Side chain substitutions in a nanobody against a Bradyrhizobium protein

The starting design was a nanobody of 114 residues, modelled with its three CDR loops and part of its framework against a Bradyrhizobium protein containing a regulator of ribonuclease activity B domain. All structures and outcomes described here were computed rather than measured.

Target sequence: MCEKRHRSPSSDWPRNSDGDVLRSMAKRGFDFSLPHEIDFNIDFQAWPPPAEAIQLLRSKCQDVKIYDEGQYVQLRINAHVTYEFVIRTQADFSEQMKAFGGVCESWGVFYMPFKPEA

Starting design: DVQLQESGGGLVQAGGSLRLSCAASGSVDDLEVMGWWRQAPGKEREFVARILRSGATKLADSVKGRFTISIDSAENTLALQMNRLKPEDTAVYYCFAVGSDTYWGQGTQVTVSS

Predicted starting complex, target first:
């Protein structure tokens, strides 16, 4: 049943935190064949981040949200979830934000719950 | 519509510990972040800690190594464990949550005596 309608782009994701997240998503039936809104979260050593950092992020991504209460910046990117994409994207934005004290170390797809499943 | 209820505040001696809790109820499915801010008398609010949906945490420099933030997703309960408390930690602590809107609790008083 599941394998006929479920597509996993790789069964050999690396044994690290990102690969573990992807394996968990596959186990829960995540449809890797479709694009999804993927959140990339950027933390900064000091808050608020410099205006130049935000300007640069908005030049690269149309959906940039600043969460003052949580002191982080969220980039929402519509793409297929693949190991290469999430690793490259985190590394790319970490490098771009380095001069501004920023780092991109977490990502997720929307609907990851804070609440218990009913 | 989300309601937040803090508990666990009180009076404690310097060096002591307290655990704050924040129960979230209502439309909690789309929350992105939960955390704590605090406000001492005559001062502006200051960030304390927050946790994202991904599990990623951030703590203010002034509390790193002393405070720990966690969430019990089974209970929709945010917790702030506060150790080695100092008089400078005296404040009203506010739970917050952000999703489609921003929600705040009513605050709980923490008083640290020297």
């Amino acid at each position: 049943m599941c394998e006929k309608r479920h597509r996993s782009p790789s069964s050999d994701w690396p044994r690290n935190s990102d690969g573990d997240v992807l394996r968990s998503m596959a186990k829960r039936g995540f449809d890797f064949s479709l694009p999804h809104e993927i959140d990339f979260n950027i933390d900064f050593q000091a808050w608020p981040p410099p205006a130049e950092a935000i300007q640069l992020l908005r030049s690269k991504c149309q959906d940039v949200k600043i969460y003052d209460e949580g002191q982080y910046v969220q980039l929402r990117i519509n793409a297929h979830v693949t190991y290469e994409f999430v690793i490259r994207t985190q590394a790319d934005f970490s490098e771009q934000m380095k001069a501004f004290g920023g780092v991109c170390e977490s990502w997720g797809v929307f609907y990851m719950p804070f609440k218990p499943e009913a | 519509d989300v309601q937040l209820q803090e508990s666990g505040g009180g009076l404690v001696q310097a060096g002591g510990s307290l655990r704050l809790s924040c129960a979230a109820s209502g439309s909690v499915d789309d929350l992105e972040v939960m955390g704590w801010w605090r406000q001492a008398p005559g001062k502006e609010r200051e960030f304390v800690a927050r946790i994202l949906r991904s599990g990623a945490t951030k703590l203010a420099d002034s509390v790193k190594g002393r405070f720990t933030i966690s969430i019990d997703s089974a209970e929709n309960t945010l917790a702030l464990q506060m150790n080695r408390l100092k008089p400078e930690d005296t404040a009203v602590y506010y739970c917050f949550a952000v999703g489609s809107d921003t929600y705040w609790g009513q605050g709980t008083q923490v008083t640290v005596s020297s």

Residues are numbered sequentially along each chain, without an antibody numbering scheme. In CDR1, E32 formed a salt bridge with target R76, and V33 lay against target Y72. CDR2 reached strand residues including target N41, D43 and Q71, as well as a loop around target F114. CDR3 joined framework residues W37 and W104 around target E69, in a short helix. This was the first working design, and each round was compared with the working design of the time.

Round 1 substituted K to Y at position 58, in CDR2, and predicted binding fell sharply. The lysine had rested against target Q71 and hydrogen bonded to the backbone of target F44 and Q71. The variant could not be placed reliably, but a rigid ring probably could not reproduce the reach of a flexible chain tipped with an amine.

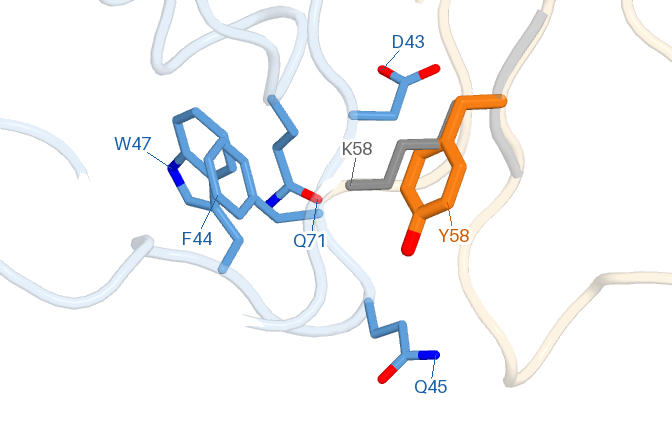
K to Y at position 58, overlaid on the earlier pose, with the old side chain gray, the new one orange and target D43, F44, Q45, W47 and Q71 blue. The close-ups each come from a single predicted structure, whose polar contacts are dashed; the text counts only contacts that most of the models share.

Round 2 assessed K to H at position 58, and the variant was predicted to bind far less strongly than the working design. Its position on the target was uncertain. Histidine can donate hydrogen bonds, but it is shorter than lysine and mostly uncharged, so it may have been a poor partner for the same backbone groups.

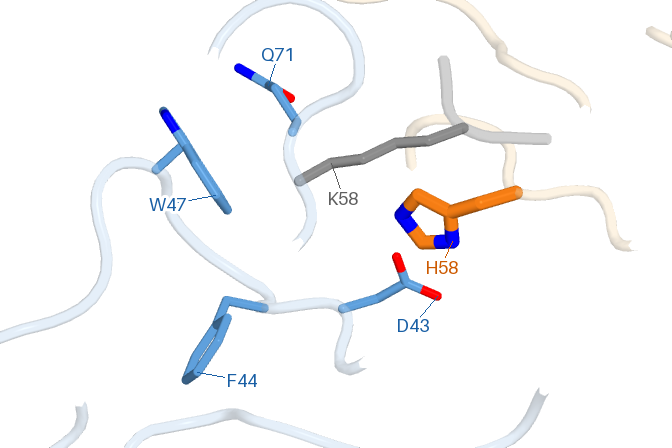
K to H at position 58, with target D43, F44, W47 and Q71.

With L to I at position 52, in round 3, binding was expected to be better. Both side chains lay against target N41 and Y72 from this CDR2 site, while binder E32 gained contact with target Y67. Moving the branch closer to the backbone may have refined the fit without adding volume. I52 entered the working design.

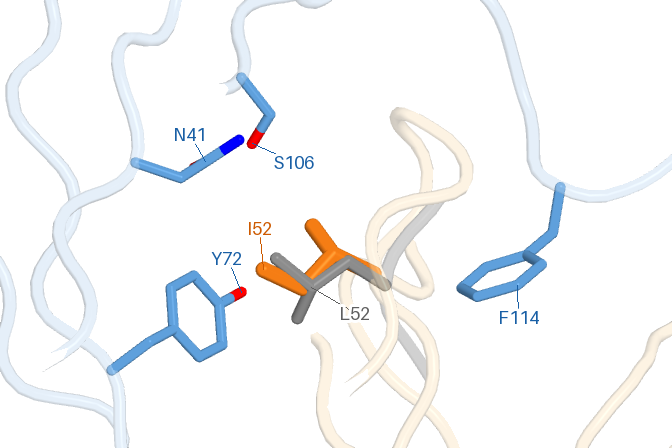
L to I at position 52, with target N41, Y72, S106 and F114.

When round 4 made V to G at position 33, in CDR1, modelled binding went down. Glycine kept no lasting contact where valine had met target Y72, and binder V98 lost its packing against target E69. The valine probably supplied a useful nonpolar surface for the aromatic ring, and it was retained.

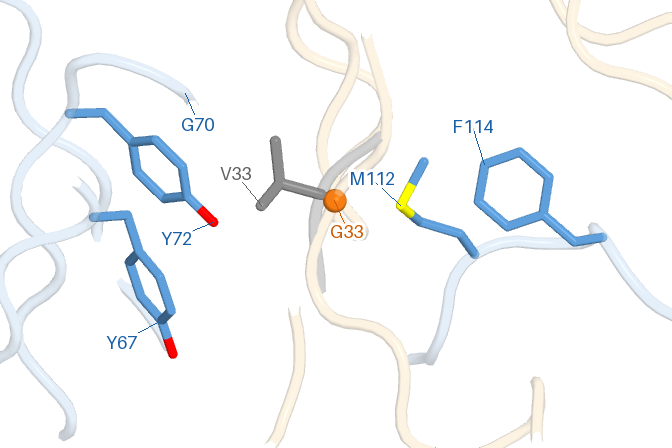
V to G at position 33, with target Y67, G70 and Y72.

Round 5 combined I to Y at position 51 with V to P at position 98, giving a variant predicted to bind much more weakly. I51, in CDR2, had made no persistent target contact, whereas V98, in CDR3, had touched target Y67 and E69. No dependable complex emerged. Either tyrosine's bulk or proline's backbone constraint could have distorted a loop, and neither was kept.

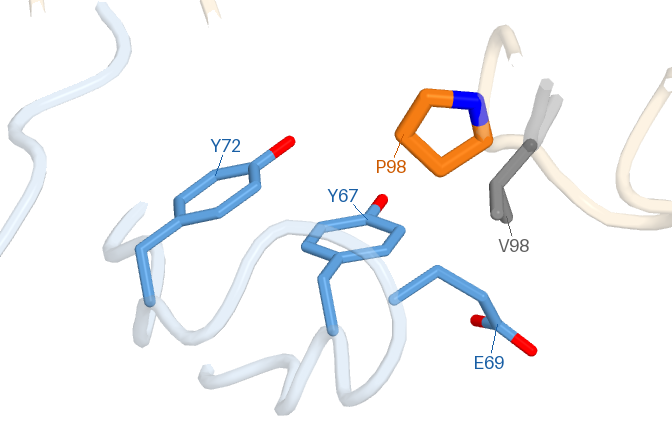
V to P at position 98, with target Y67, E69 and Y72.

After I to W at position 52, in round 6, binding was expected to be far poorer. Isoleucine had fitted against target N41 and Y72, but the tryptophan variant found no convincing placement. A site that accepted leucine and isoleucine may have lacked room for an indole ring.

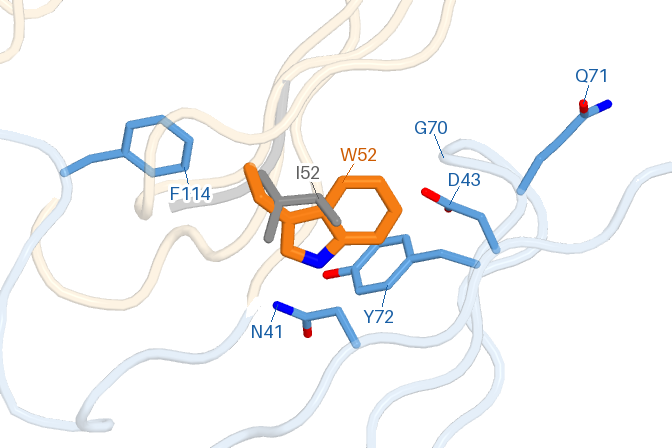
I to W at position 52, overlaid on the earlier pose, with target N41, D43 and Y72.

Round 7 made S to T at position 54 and T to D at position 102, and predicted binding stayed about level. In CDR2, threonine preserved serine's hydrogen bond to target S106 and added packing against target W107. In CDR3, aspartate replaced packing against target E69 with a negative charge close to that glutamate. A gain and a repulsion may have cancelled, or both may have mattered little. The working design was unchanged.

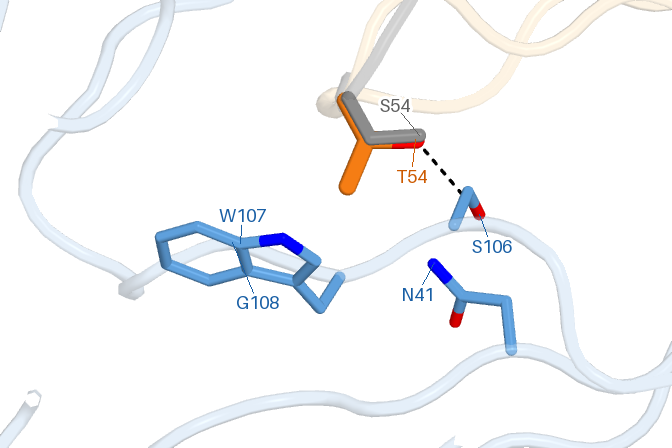
S to T at position 54, with target N41, S106, W107 and G108.

The round 8 variant, K to N at position 58, was computed to bind far less strongly. Lysine had bonded to the backbone of target F44 and lain along target Q71, whereas asparagine only grazed target D43. Hydrogen bonds from binder E32 to target Q74 and from binder R50 to target G70 also disappeared. Together with the tyrosine and histidine results, this suggested a need for lysine's reach, its charge or both.

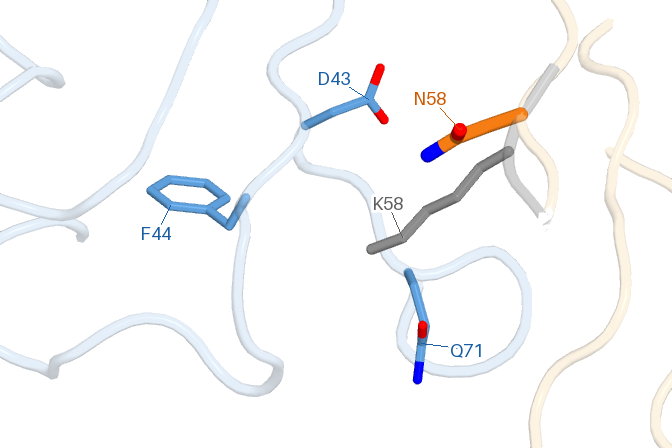
K to N at position 58, with target D43, F44 and Q71.

With I to Y at position 52, in round 9, the prediction was for much poorer binding. No trustworthy arrangement replaced the one in which isoleucine met target N41 and Y72. As with tryptophan, an aromatic ring probably crowded the site.

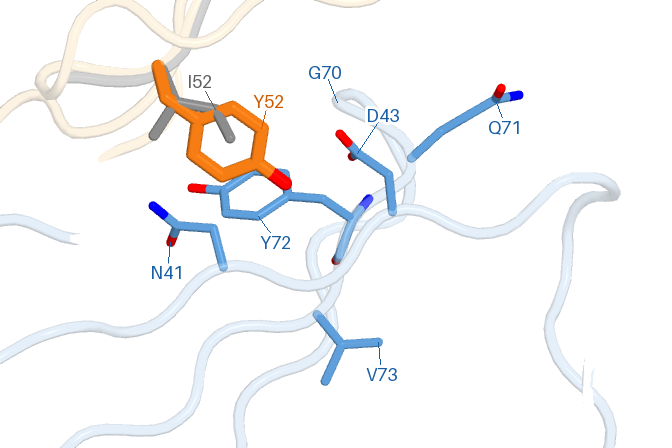
I to Y at position 52, overlaid on the earlier pose, with target N41, D43 and Y72.

When round 10 made D to L at position 29 and D to S at position 30, both in CDR1, predicted binding went up. D29 had only brushed target K115, whereas leucine settled against target P116. Position 30 had no stable contact before or after. Elsewhere, binder V33 and M34 gained packing against target Y67 and M112, respectively, and binder R53 lost packing against target F110 but gained a salt bridge to target D39.

Leucine plausibly suited the nonpolar proline ring, and removing negative charge may have helped near a site with several acidic residues. The separate contributions were unknown, and both substitutions entered the working design.

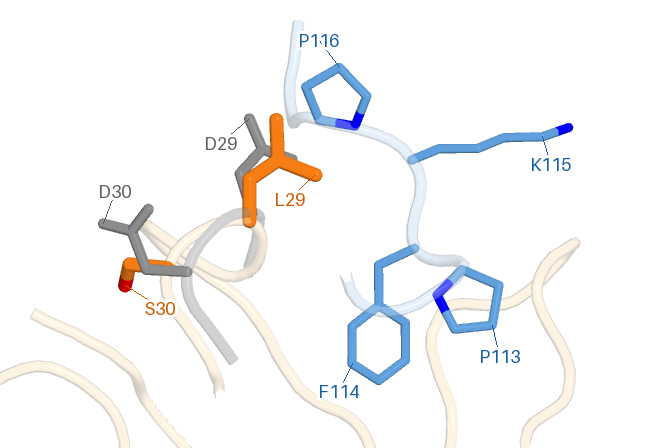
D to L at position 29 and D to S at position 30, with target P113, F114, K115 and P116.

Round 11 assessed R to P at position 53, in CDR2, and the variant was predicted to bind far more weakly. Although close to the positive target R76, arginine had paired with target D39, bonded to the backbone of target F110 and lain against target Y111 and M112. Proline instead touched target P113 and F114, and binder E32 traded its hydrogen bond to target Q74 for one to target Y67. The new contacts apparently could not replace those of a long, charged hydrogen bond donor.

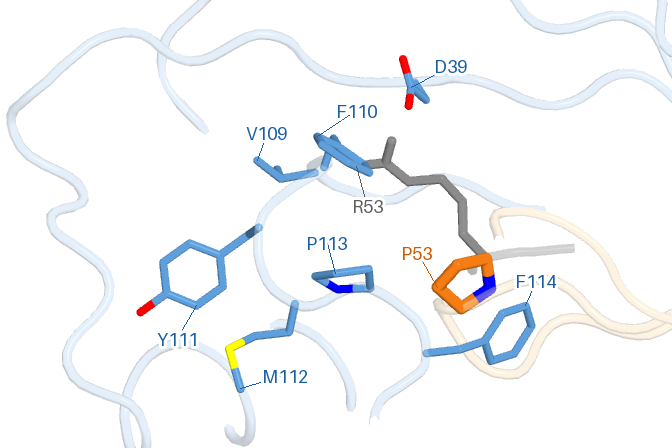
R to P at position 53, with target D39 and V109 through F114.

Given V to S at position 33 and I to M at position 52, in round 12, binding was expected to be far poorer. Serine stayed against target Y72 and hydrogen bonded to it, but lacked valine's contact with target Y67. Methionine retained isoleucine's partners, target N41 and Y72. Among other losses, binder E32 gave up its salt bridge to target R76, and binder V28 left target F114. CDR1 may have shifted, although neither substitution could be singled out.

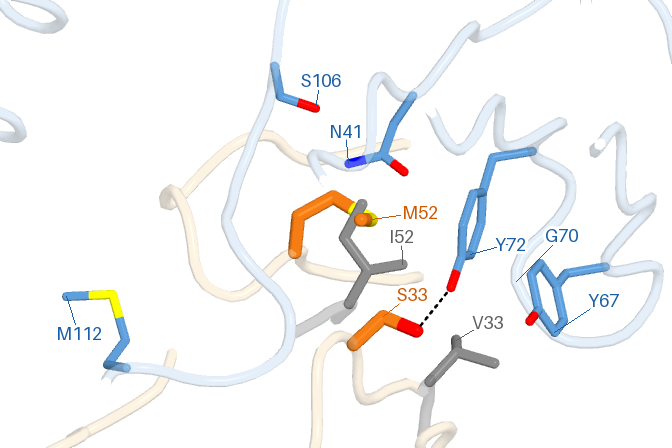
V to S at position 33 and I to M at position 52, with target N41, Y67 and Y72.

Round 13 made R to K at position 50 and S to D at position 54, both in CDR2, and computed binding dropped steeply. R50 had formed a salt bridge with target D43 and a hydrogen bond to the backbone of target G70, while S54 had only skimmed the surface. The variant had no reliable placement. Lysine might have preserved charge without arginine's bonding geometry, but the new aspartate could also have been responsible.

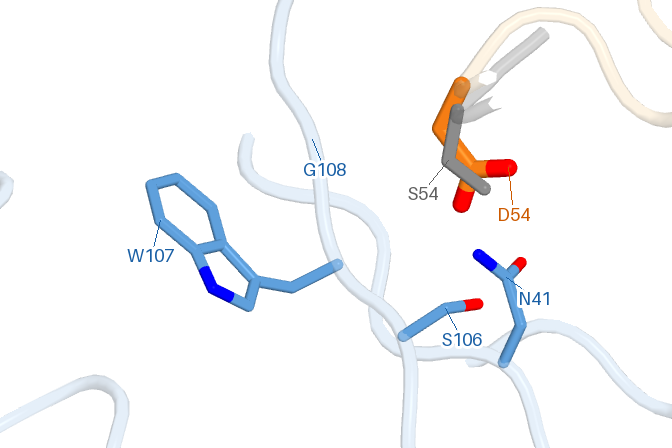
S to D at position 54, overlaid on the earlier pose, with target N41, S106, W107 and G108.

In round 14, the variant with V to I at position 98 was predicted to bind much less strongly. Isoleucine kept valine's contact with target Y67 but not with target E69. Binder E32, F47 and R53 also lost packing against target Y67, G70 and Y111, respectively. Such scattered losses suggested that even one extra methylene group could disturb the seating of the nanobody.

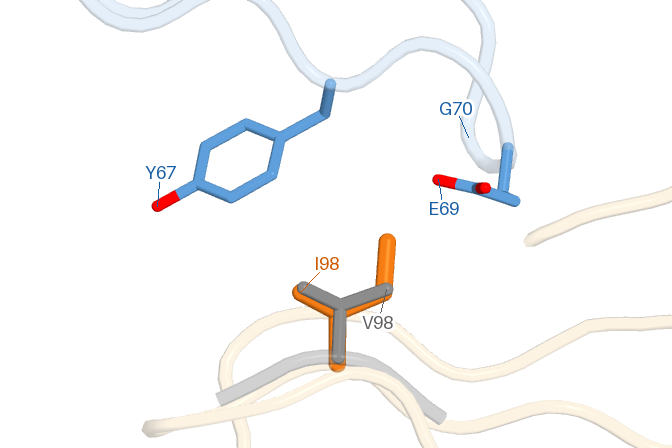
V to I at position 98, with target Y67, E69 and G70.

With S to I at position 54, in round 15, binding was expected to be comparable. Isoleucine lay against target W107 and G108, where serine had made only glancing contacts. Other contacts came and went: binder L29 replaced binder M34 against target M112, and binder R53 exchanged its hydrogen bond to target F110 for packing. Gains and losses may have balanced, and S54 stayed.

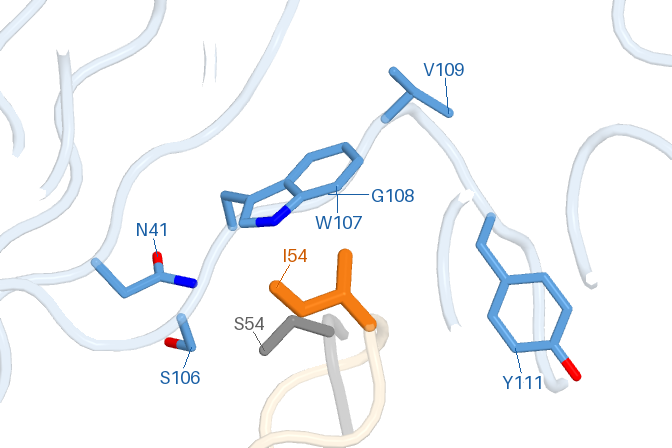
S to I at position 54, with target N41, S106, W107 and G108.

When round 16 made F to N at position 96, in CDR3, predicted binding fell a long way. Phenylalanine had covered target E69 and G70, but asparagine reached only E69. Binder F47 and W104 also lost their respective contacts with target G70 and E69. Glycine leaves its backbone exposed, and a broad ring probably covered that surface better than a small amide.

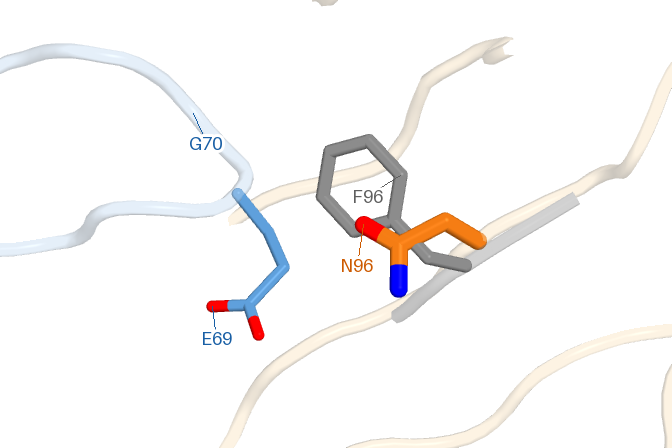
F to N at position 96, with target E69 and G70.

Round 17 assessed L to I at position 31, in CDR1, and the variant was predicted to bind more strongly than the working design. Leucine had by then been only lightly in contact with target M112 and F114, whereas isoleucine nestled against both. Its different branching probably matched this hydrophobic stretch of loop more closely. I31 was carried forward.

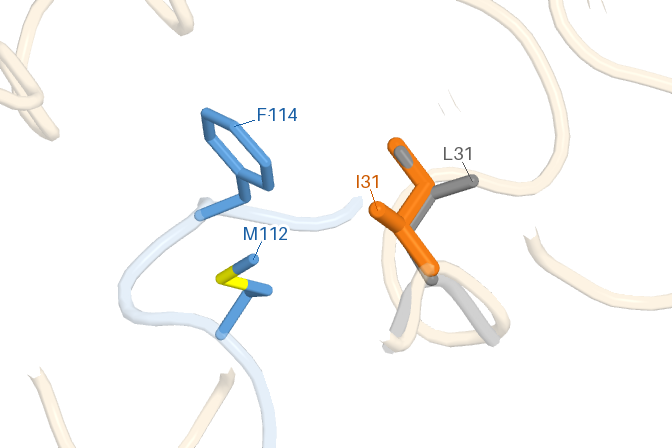
L to I at position 31, with target M112 and F114.

After R to N at position 53 and S to I at position 100, in round 18, binding was expected to be far poorer. S100, in CDR3, had made no sustained target contact, and the variant could not be positioned with confidence. Losing arginine's links to target D39 and F110 was a plausible cause, consistent with round 11, although an effect of I100 could not be excluded.

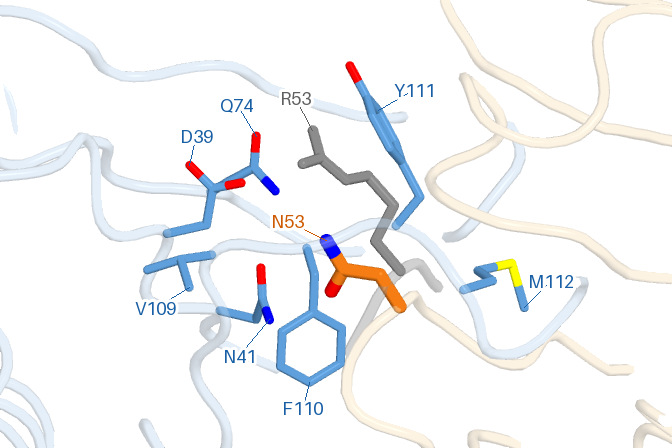
R to N at position 53, with target D39, F110, Y111 and M112.

The best design overall was the working design from round 17, carrying D to L at position 29, D to S at position 30, and L to I at positions 31 and 52. Its interface was modelled with confidence, and its predicted binding was far better than that of the starting design.

Final design: DVQLQESGGGLVQAGGSLRLSCAASGSVLSIEVMGWWRQAPGKEREFVARIIRSGATKLADSVKGRFTISIDSAENTLALQMNRLKPEDTAVYYCFAVGSDTYWGQGTQVTVSS

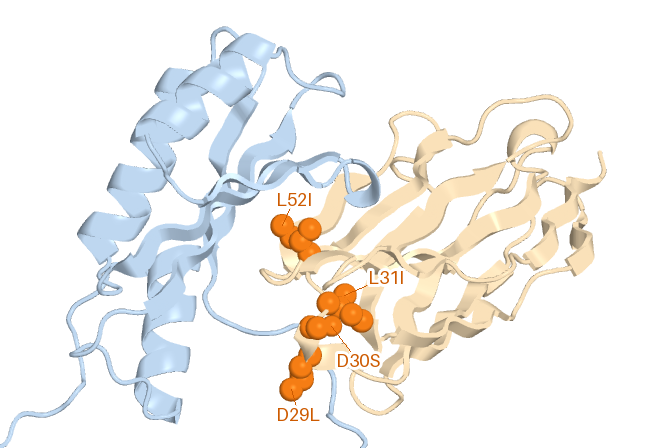
The whole final complex, with the target pale blue, the binder pale orange and the side chains that differ from the start as orange spheres.

Against this target, the predictions favored compact aliphatic side chains of particular shapes: binder I31 against target M112 and F114, binder I52 against target N41 and Y72, and binder V33 and V98 beside target Y67. They preferred the L29 and S30 pair to aspartates in CDR1, and an aromatic binder F96 over target E69 and G70. They also favored long, positive side chains in CDR2, with K58 reaching the target backbone at F44, R53 pairing with target D39 and, on less direct evidence, R50 pairing with target D43.

Binder position 54 tolerated extra packing without a predicted gain. The substitutions to avoid were aromatic rings at position 52, rings or a short amide at 58, proline at 53, added bulk at 98, and loss of nonpolar surface at 33 or 96.